The starting design is a nanobody modelled against a DUF2283 domain-containing protein, and both chains are numbered sequentially as shown.

Target sequence: MKEPYLEVTFRHGQPLAAYLYLPRQQGEKSRKTAKAGQGLIIDFGESGNPIGIEITAPSNVTADDINCVLVKLGLSRISNKELAPLHAA
Starting design: QVQLAESGGGLVQPGGSLRLSCSASGGTFSNFIFGWYRQAPGKQRELVASIFTEVDNPTNYADSVKGRFTISRDNVEKRVYLEMNNLKPEDTAVYYCNALEDAKEYWGQGTQVTVSS

Here is the predicted structure of the unmutated complex.
């Protein structure tokens, strides 16, 4: 996987949770996590690379909040358009 | 409320070493994601290194400093460090300590590092 991918889980038409998949080596699994606040949890793989961001409270975070974390991870920002499903009505 | 103060900058010859320190007060230190950024004259501020909240503290480095710089944190002394080895003229910049807590960023005032013959 070479591009970030956002997966959103909805309940009653509202975002309940999401997962932002980050570029990772094939078959790499989460080995460690780090909390980033506001319900964001960073998953780090066996290589020490960030492999995903758990978004446990989509209503509490903005695209800018997520992009702040991505910058600290040394990753490119993701456009507001790509992150828009987090707040789909 | 959160305050960051950098120290350890200075003038050093190419190939030399410096250790930057950042003291943090306020907030909950163990919840912070820390970063060191730098800004050279006429350039944009760039992330140099970051260190996360996990017990083993995952780290990240810019490609330009990987293998030469090491970020670390001391949760007891509430300090973050940047060990800079094999310094190059391109590393000349003001270095800023940065802390992220709950999507809010805090910045220190910066410390100058100059690498010159």
């Amino acid at each position: 996987m070479k591009e970030p991918y956002l997966e959103v889980t909805f309940r009653h038409g509202q975002p309940l949770a999401a997962y932002l998949y980050l570029p990772r080596q094939q078959g790499e699994k989460s080995r460690k996590t780090a909390k980033a606040g506001q319900g964001l949890i960073i998953d780090f793989g066996e290589s020490g690379n960030p492999i995903g961001i758990e978004i446990t409270a989509p209503s509490n975070v903005t695209a800018d909040d997520i992009n702040c974390v991505l910058v600290k991870l040394g990753l490119s920002r993701i456009s507001n358009k790509e992150l828009a499903p987090l707040h789909a009505a | 409320q959160v305050q960051l103060a950098e120290s350890g900058g200075g003038l050093v010859q190419p190939g030399g070493s410096l250790r930057l320190s950042c003291s943090a007060s306020g907030g909950t230190f163990s919840n912070f994601i820390f970063g060191w950024y730098r800004q050279a004259p006429g350039k944009q501020r760039e992330l140099v290194a970051s260190i996360f909240t996990e017990v083993d503290n995952p780290t990240n480095y810019a490609d330009s400093v990987k293998g030469r710089f090491t970020i670390s944190r001391d949760n007891v002394e509430k300090r973050v460090y940047l060990e800079m080895n094999n310094l190059k003229p391109e590393d000349t910049a003001v270095y800023y300590c940065n802390a992220l807590e709950d999507a809010k960023e805090y910045w220190g005032q910066g410390t100058q590092v100059t690498v010159s013959s």

All structures, outcomes and binding effects below are computed; nothing is measured in a laboratory.

In its predicted pose, the nanobody gathers around the target's K72. I33 in CDR1, L47 in the framework and L100 in CDR3 pack against that lysine, Y37 and N98 hydrogen-bond to it, and E105 forms a salt bridge with it. CDR2 reaches along the target's strands: F52 lies against I42, F44, K72 and L73, P58 touches F44, and D56 pairs with K32. In CDR3, D102 meets Q38 and A103 meets D65.

This design is the first parent. Each new design changes the current parent, and replaces it only if it is superior by the score.

Problem: L100 sits in CDR3 against the target's K72. How does the substitution L100I fare?

Solution: It is inferior to the parent by the score. Leucine packs on K72, while the isoleucine design has no confidently predicted pose. The two side chains are equally greasy but branch differently, so shape may matter here.

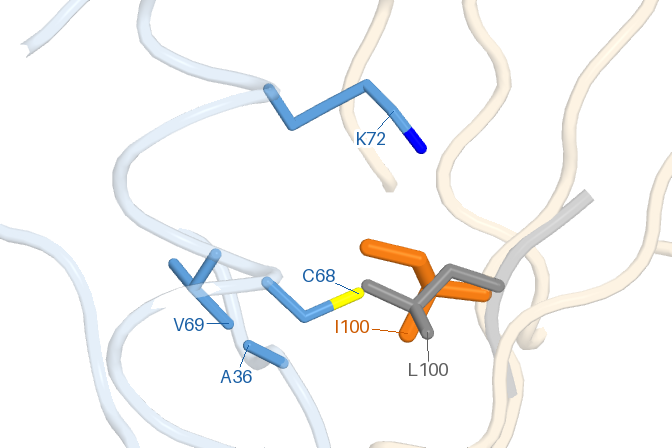
Close-up of L100I, with the old side chain in gray, the new one in orange and the target's A36, C68, V69 and K72 in blue. In every panel, a dashed line is a polar contact in that particular model; the text counts only contacts that most of the models share.

Problem: What happens when F52Y and T53S in CDR2 are combined with D102Q in CDR3?

Solution: The design is far inferior by the score, and its pose is not predicted with confidence. In the parent, F52 packs on the target's I42, F44, K72 and L73, the T53 side chain hydrogen-bonds to the backbone of K35, and D102 packs on Q38. The three changes arrive together, so none can be singled out.

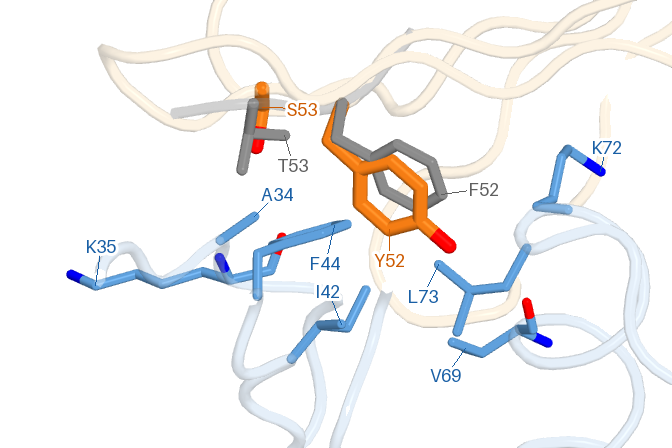
Close-up of F52Y and T53S, laid onto the earlier design's pose, with the target's A34, K35, I42, F44, V69, K72 and L73.

Problem: Can the parent take E54R and P58L in CDR2 along with D102E in CDR3?

Solution: This design too is far inferior by the score, and the model cannot place it reliably. The parent's E54 packs on the target's A34, P58 on F44 and D102 on Q38. R54 would put a positive charge near K32 and K35, which may repel it, but the blame cannot be divided among the three.

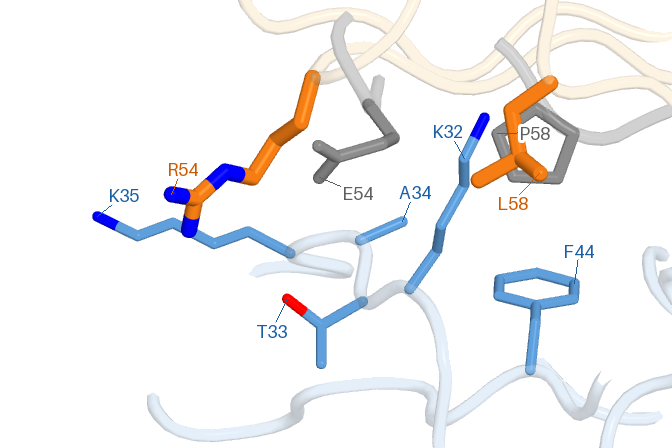
Close-up of E54R and P58L, with the target's K32, T33, A34, K35 and F44.

Problem: P58 packs on the target's F44 from CDR2. What does P58T do alone?

Solution: The substitution is inferior by the score. T58 still packs on F44, and the binder's A103 gains a contact with Q38, but T53 loses its hydrogen bond to the backbone of K35 and E54 leaves A34. Threonine is more polar than proline, which may suit the aromatic F44 less well.

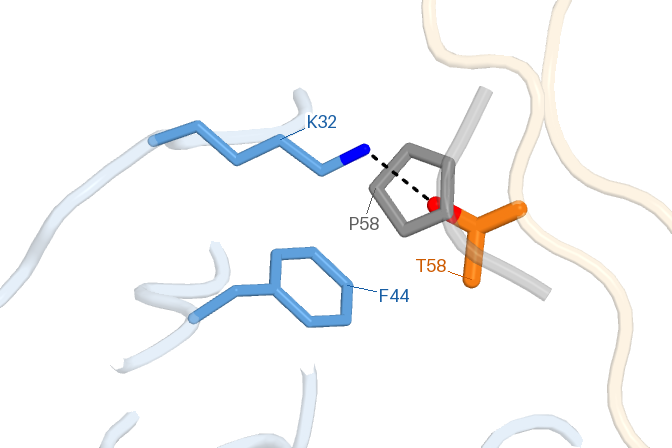
Close-up of P58T, with the target's K32 and F44.

Problem: S50, in CDR2, both packs on the target's K72 and hydrogen-bonds to its backbone. Would an acid, S50D, do better beside this lysine?

Solution: No, the design is far inferior by the score and has no dependable predicted pose. Opposite charge looks attractive on paper, but aspartate is bulkier than serine, and the space here may favor the smaller side chain.

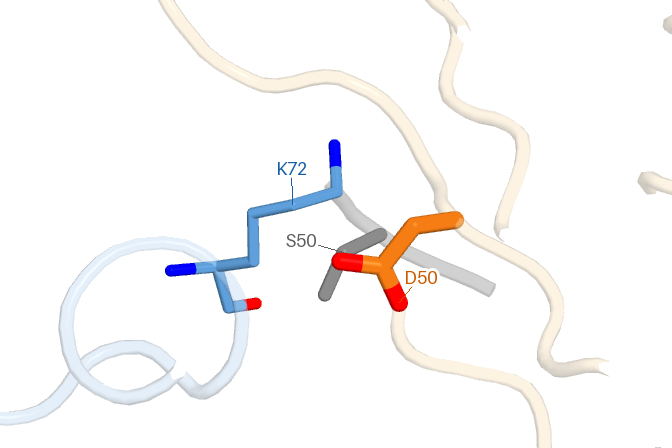
Close-up of S50D, with the target's K72.

Problem: N57 in CDR2 has no steady contact with the target. Does N57G change anything?

Solution: By the score it is level with the parent, which stays in place. G57 makes only a marginal contact with the target's K32. Nearby, F52 gains A34 and the backbone of D56 hydrogen-bonds to K32, while T53 loses its bond to K35 and E54 its contact with A34. These gains and losses may roughly cancel.

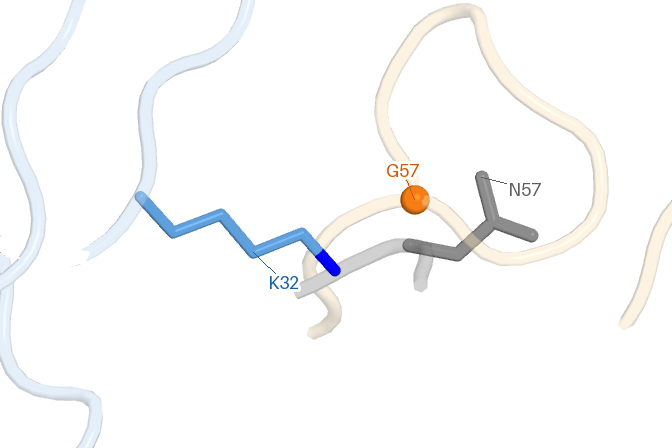
Close-up of N57G, with the target's K32.

Problem: How does the parent respond to E54D, D56K and N98I together?

Solution: The result is far inferior by the score, again without a trustworthy pose. The parent's D56 forms a salt bridge with the target's K32, N98 hydrogen-bonds to K72 and E54 packs on A34. K56 would set like charge against K32, a plausible source of trouble, though the other two changes may contribute.

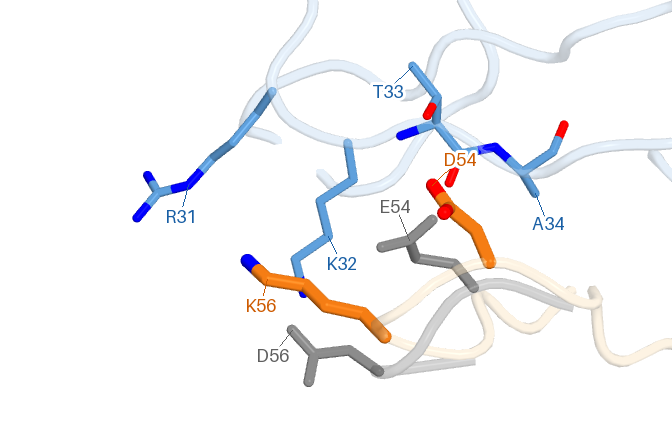
Close-up of E54D and D56K, laid onto the earlier design's pose, with the target's R31, K32, T33 and A34.

Problem: What if D56 alone is replaced by a large aromatic, D56Y?

Solution: The design is inferior by the score. Y56 packs on the target's K32 and also reaches F44, yet the salt bridge to K32 is gone, as are the T53 bond to K35 and the E54 contact with A34. The added packing probably does not repay the lost charge pairing.

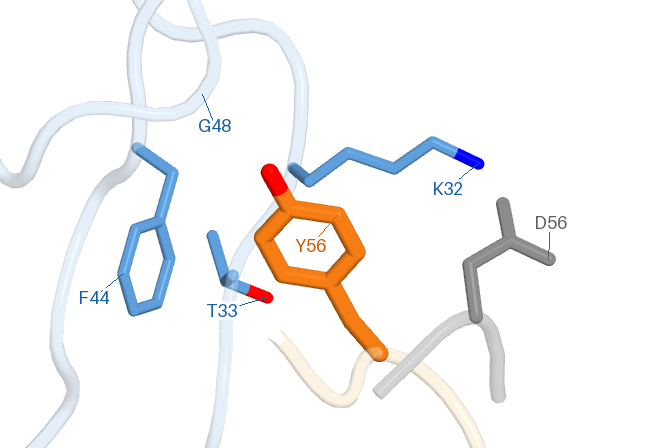
Close-up of D56Y, with the target's K32, T33, F44 and G48.

Problem: Does the smaller P58S suit the CDR2 position facing the target's F44?

Solution: It is inferior by the score. S58 keeps the contact with F44, and D56 gains a backbone hydrogen bond to K32 and packing on A34, while the T53 and E54 contacts disappear. As with threonine, a more polar side chain in place of proline may be the weakness.

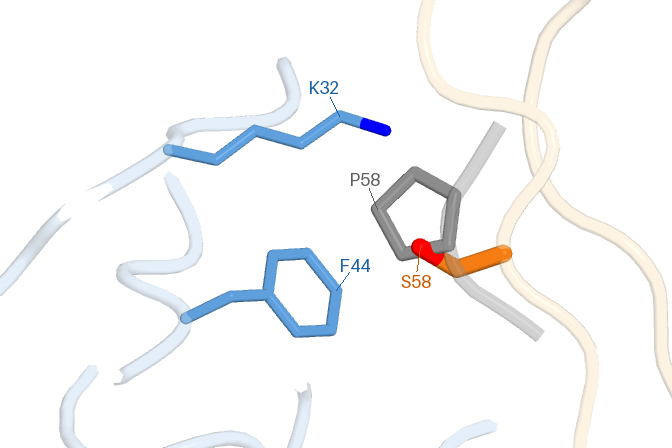
Close-up of P58S, with the target's K32 and F44.

Problem: A103, in CDR3, touches only the target's D65. What does the much larger A103F bring?

Solution: It is superior by the score and becomes the new parent. F103 packs on the target's G37, L40, V61, D65 and V69. A large aromatic side chain likely covers greasy surface, notably L40, V61 and V69, that alanine is too small to reach.

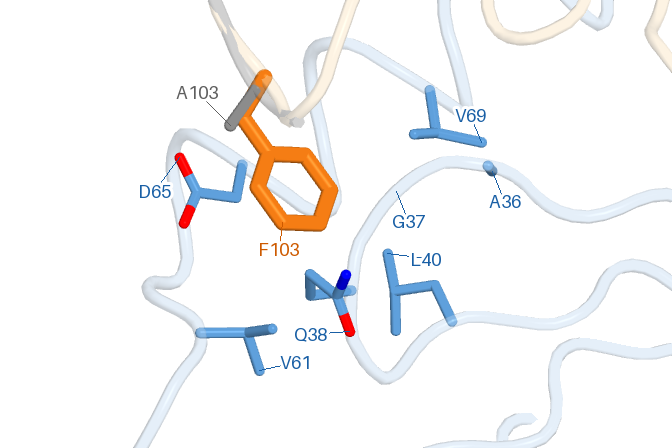
Close-up of A103F, with the target's A36, G37, Q38, L40, V61, D65 and V69.

Problem: V55 in CDR2 has no steady contact with the target. Does V55E, now tried in the F103 parent, matter?

Solution: The score is essentially unchanged, and the parent stays. E55 makes no steady contact either, which fits a position that has little direct say in the interface.

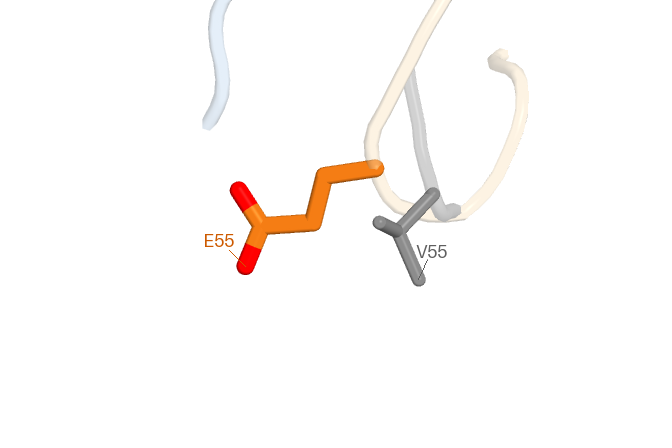
Close-up of V55E, with no target residue close enough to be drawn.

Problem: In this parent, the D102 side chain hydrogen-bonds to the backbone of the target's Q38. Can D102N take its place?

Solution: It performs on a par with the parent by the score and is not carried forward. N102 keeps the same bond, since asparagine is also polar and of similar size. Elsewhere, the E54 side chain gains a hydrogen bond to the backbone of K35, and L100 loses its packing on C68.

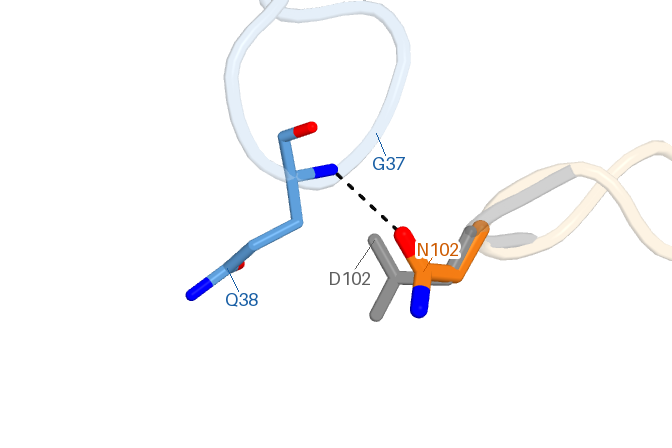
Close-up of D102N in the F103 parent, with the target's G37 and Q38.

Problem: N98 hydrogen-bonds to the target's K72 from CDR3. Is the charged N98D an improvement?

Solution: There is no real difference by the score, so the parent remains. D98 replaces the hydrogen bond with a salt bridge to K72, and P58 gains packing on A34. Since E105 already pairs with K72, a second acid may add little.

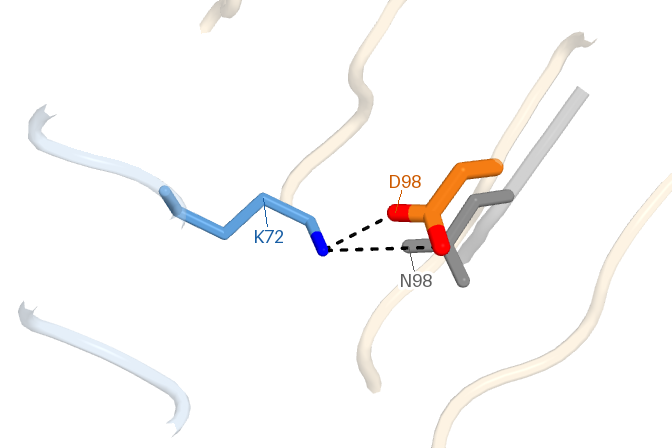
Close-up of N98D, with the target's K72.

Problem: L100 now packs on the target's C68 and K72. Could L100E do better by pairing with the lysine?

Solution: This design is inferior by the score, even though E100 does form a salt bridge with K72. The packing on C68 is lost, Y37 drops its hydrogen bond to K72, and F103 exchanges V69 for A36, while S50 packs on K72. The new charge pairing apparently does not make up for the lost greasy contact.

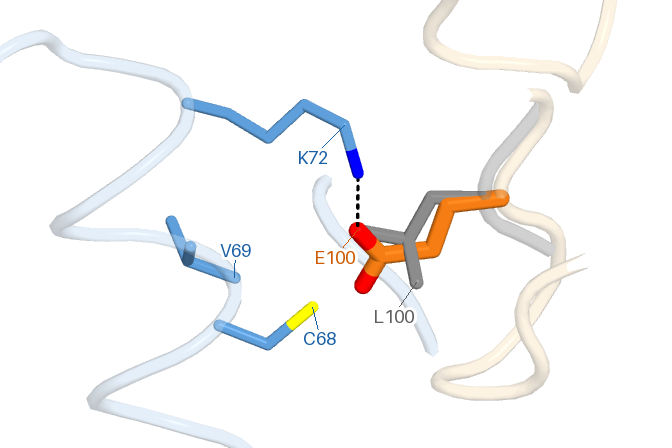
Close-up of L100E, with the target's C68, V69 and K72.

Problem: What becomes of the parent when F52L, E54Q and D102Y are made at once?

Solution: It turns far inferior by the score, and no reliable pose emerges. F52 had packed on the target's I42, F44, K72 and L73, E54 on A34, and D102 had bonded to the backbone of Q38. Leucine lacks the aromatic ring of F52, but with three changes the cause stays open.

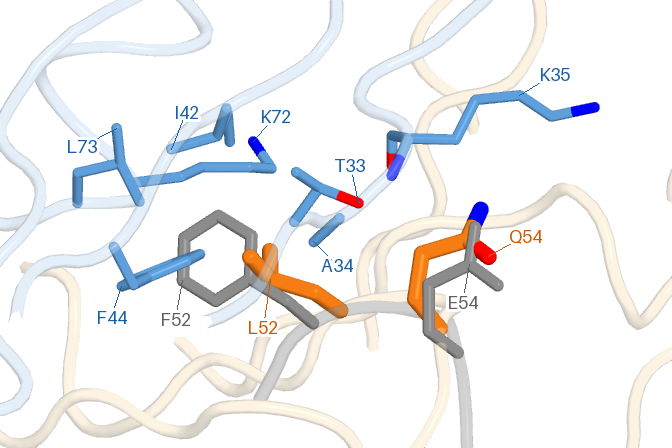
Close-up of F52L and E54Q, with the target's T33, A34, K35, I42, F44, K72 and L73.

Problem: F34 lies in CDR1 without a steady target contact. What does F34M do?

Solution: It scores about the same as the parent, which is kept. M34 does not touch the target steadily either, so the swap of one greasy side chain for another leaves the interface much as it was.

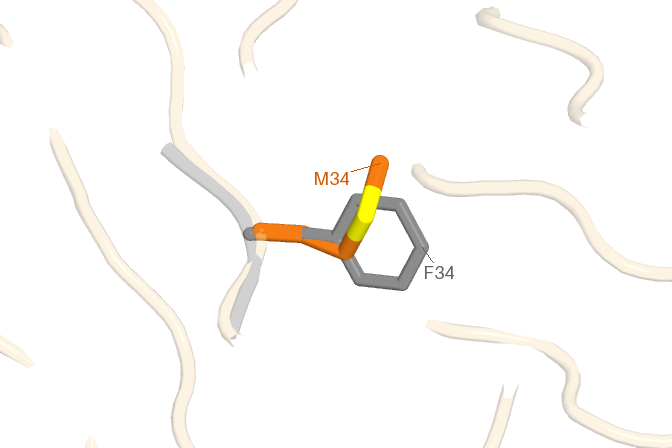
Close-up of F34M, with no target residue close enough to be drawn.

Problem: Three residues without steady contacts change together: F32M in CDR1, and V55E and N57G in CDR2. What is the effect?

Solution: The combination is superior by the score, and all three substitutions enter the new parent. M32 and E55 still make no steady contact, G57 only grazes the target's K32, and F52 gains packing on A34. V55E and N57G each made no difference alone, in earlier parents, and F32M is untested by itself, so the gain belongs to the set. The contacts explain little of it.

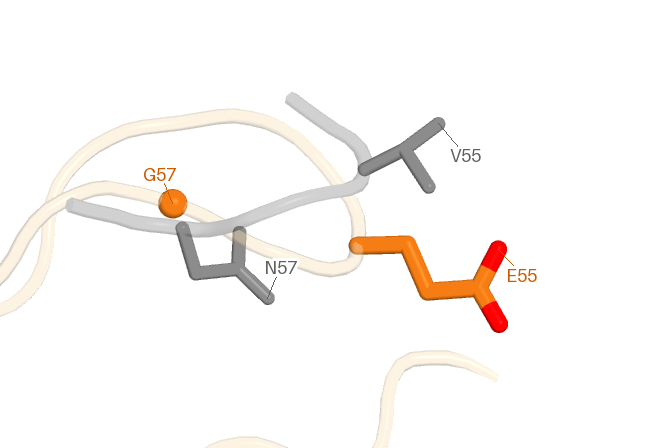
Close-up of N57G and V55E, with no target residue close enough to be drawn.

Problem: D102N returns, this time in the parent carrying M32, E55 and G57. Does the background matter?

Solution: Here it is superior by the score and becomes the parent. The N102 side chain hydrogen-bonds to the backbone of the target's Q38, just as D102 did. The contacts do not show why the same substitution was neutral before and helps now.

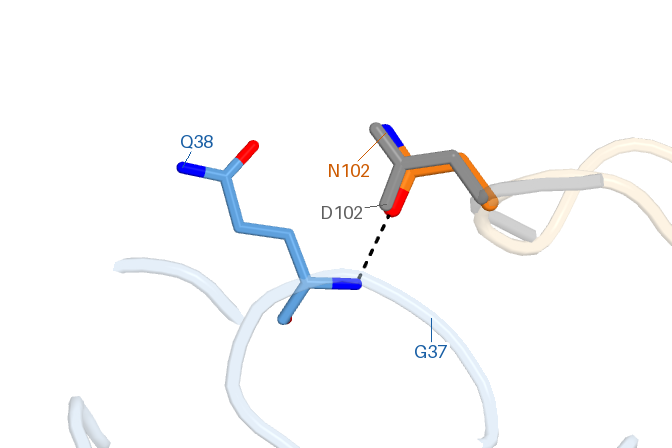
Close-up of D102N in the parent with M32, E55 and G57, with the target's G37 and Q38.

Problem: F103 packs on the target's G37, Q38, L40, V61, D65 and V69. Can the smaller, still greasy F103I hold that surface?

Solution: No, it is far inferior by the score. I103 keeps Q38 and D65 and gains a backbone-to-backbone hydrogen bond with A36, but loses G37, L40, V61 and V69. T53, P58 and L100 also lose contacts, with K35, A34 and K72 respectively. Isoleucine is probably too small to cover what phenylalanine does.

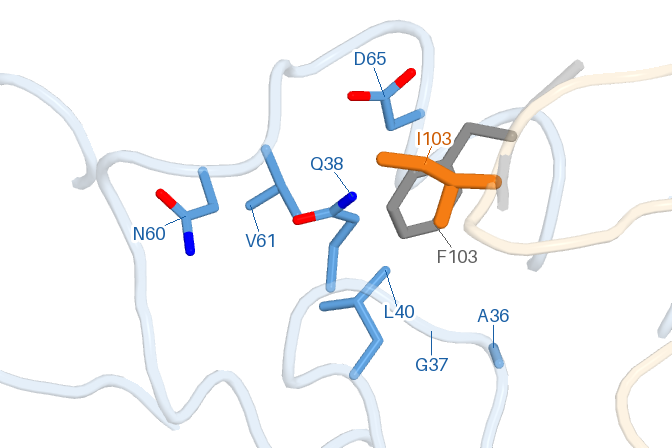
Close-up of F103I, with the target's A36, G37, Q38, L40, N60, V61 and D65.

The best design is therefore the parent with N102. It carries F32M, V55E, N57G, D102N and A103F, and is far superior to the starting design by the score, with a confidently predicted interface.

Final design: QVQLAESGGGLVQPGGSLRLSCSASGGTFSNMIFGWYRQAPGKQRELVASIFTEEDGPTNYADSVKGRFTISRDNVEKRVYLEMNNLKPEDTAVYYCNALENFKEYWGQGTQVTVSS

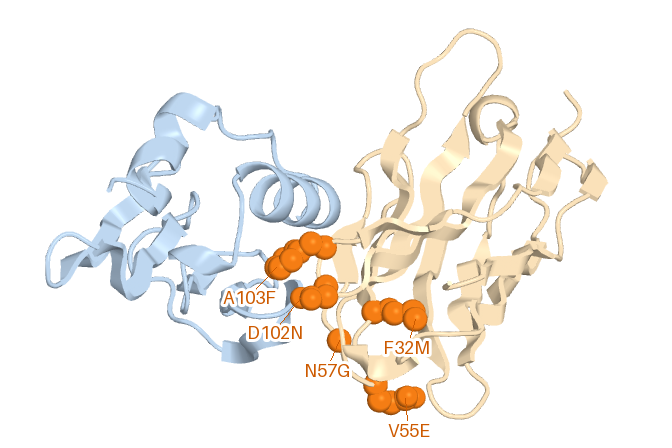
The whole final complex, with the target in pale blue, the binder in pale orange and the side chains that differ from the start as orange spheres.

What does this target want from a binder? The predictions favor a large aromatic at 103, where phenylalanine covers G37, L40, V61 and V69; alanine and isoleucine both fall short. Around the target's K72, they favor leucine at 100, over both isoleucine and glutamate, and small serine at 50 rather than aspartate. Position 98 accepts asparagine or aspartate, so a polar partner for K72 is enough there.

Along the strands, an acid at 56 suits K32, and tyrosine is a poor exchange for it. Proline at 58 is preferred to threonine or serine beside F44. At 102, aspartate and asparagine both bond to the backbone of Q38, with asparagine favored only in the later background. F52 makes broad contacts and is worth keeping, but it was changed only alongside other residues, so its own importance is unproven, as is that of T53 and E54. Positions 34, 55 and 57 tolerate the single changes tried. What to avoid, by these predictions, is trading greasy packing at 100 for charge, shrinking the side chain at 103, or giving up the acid that faces K32.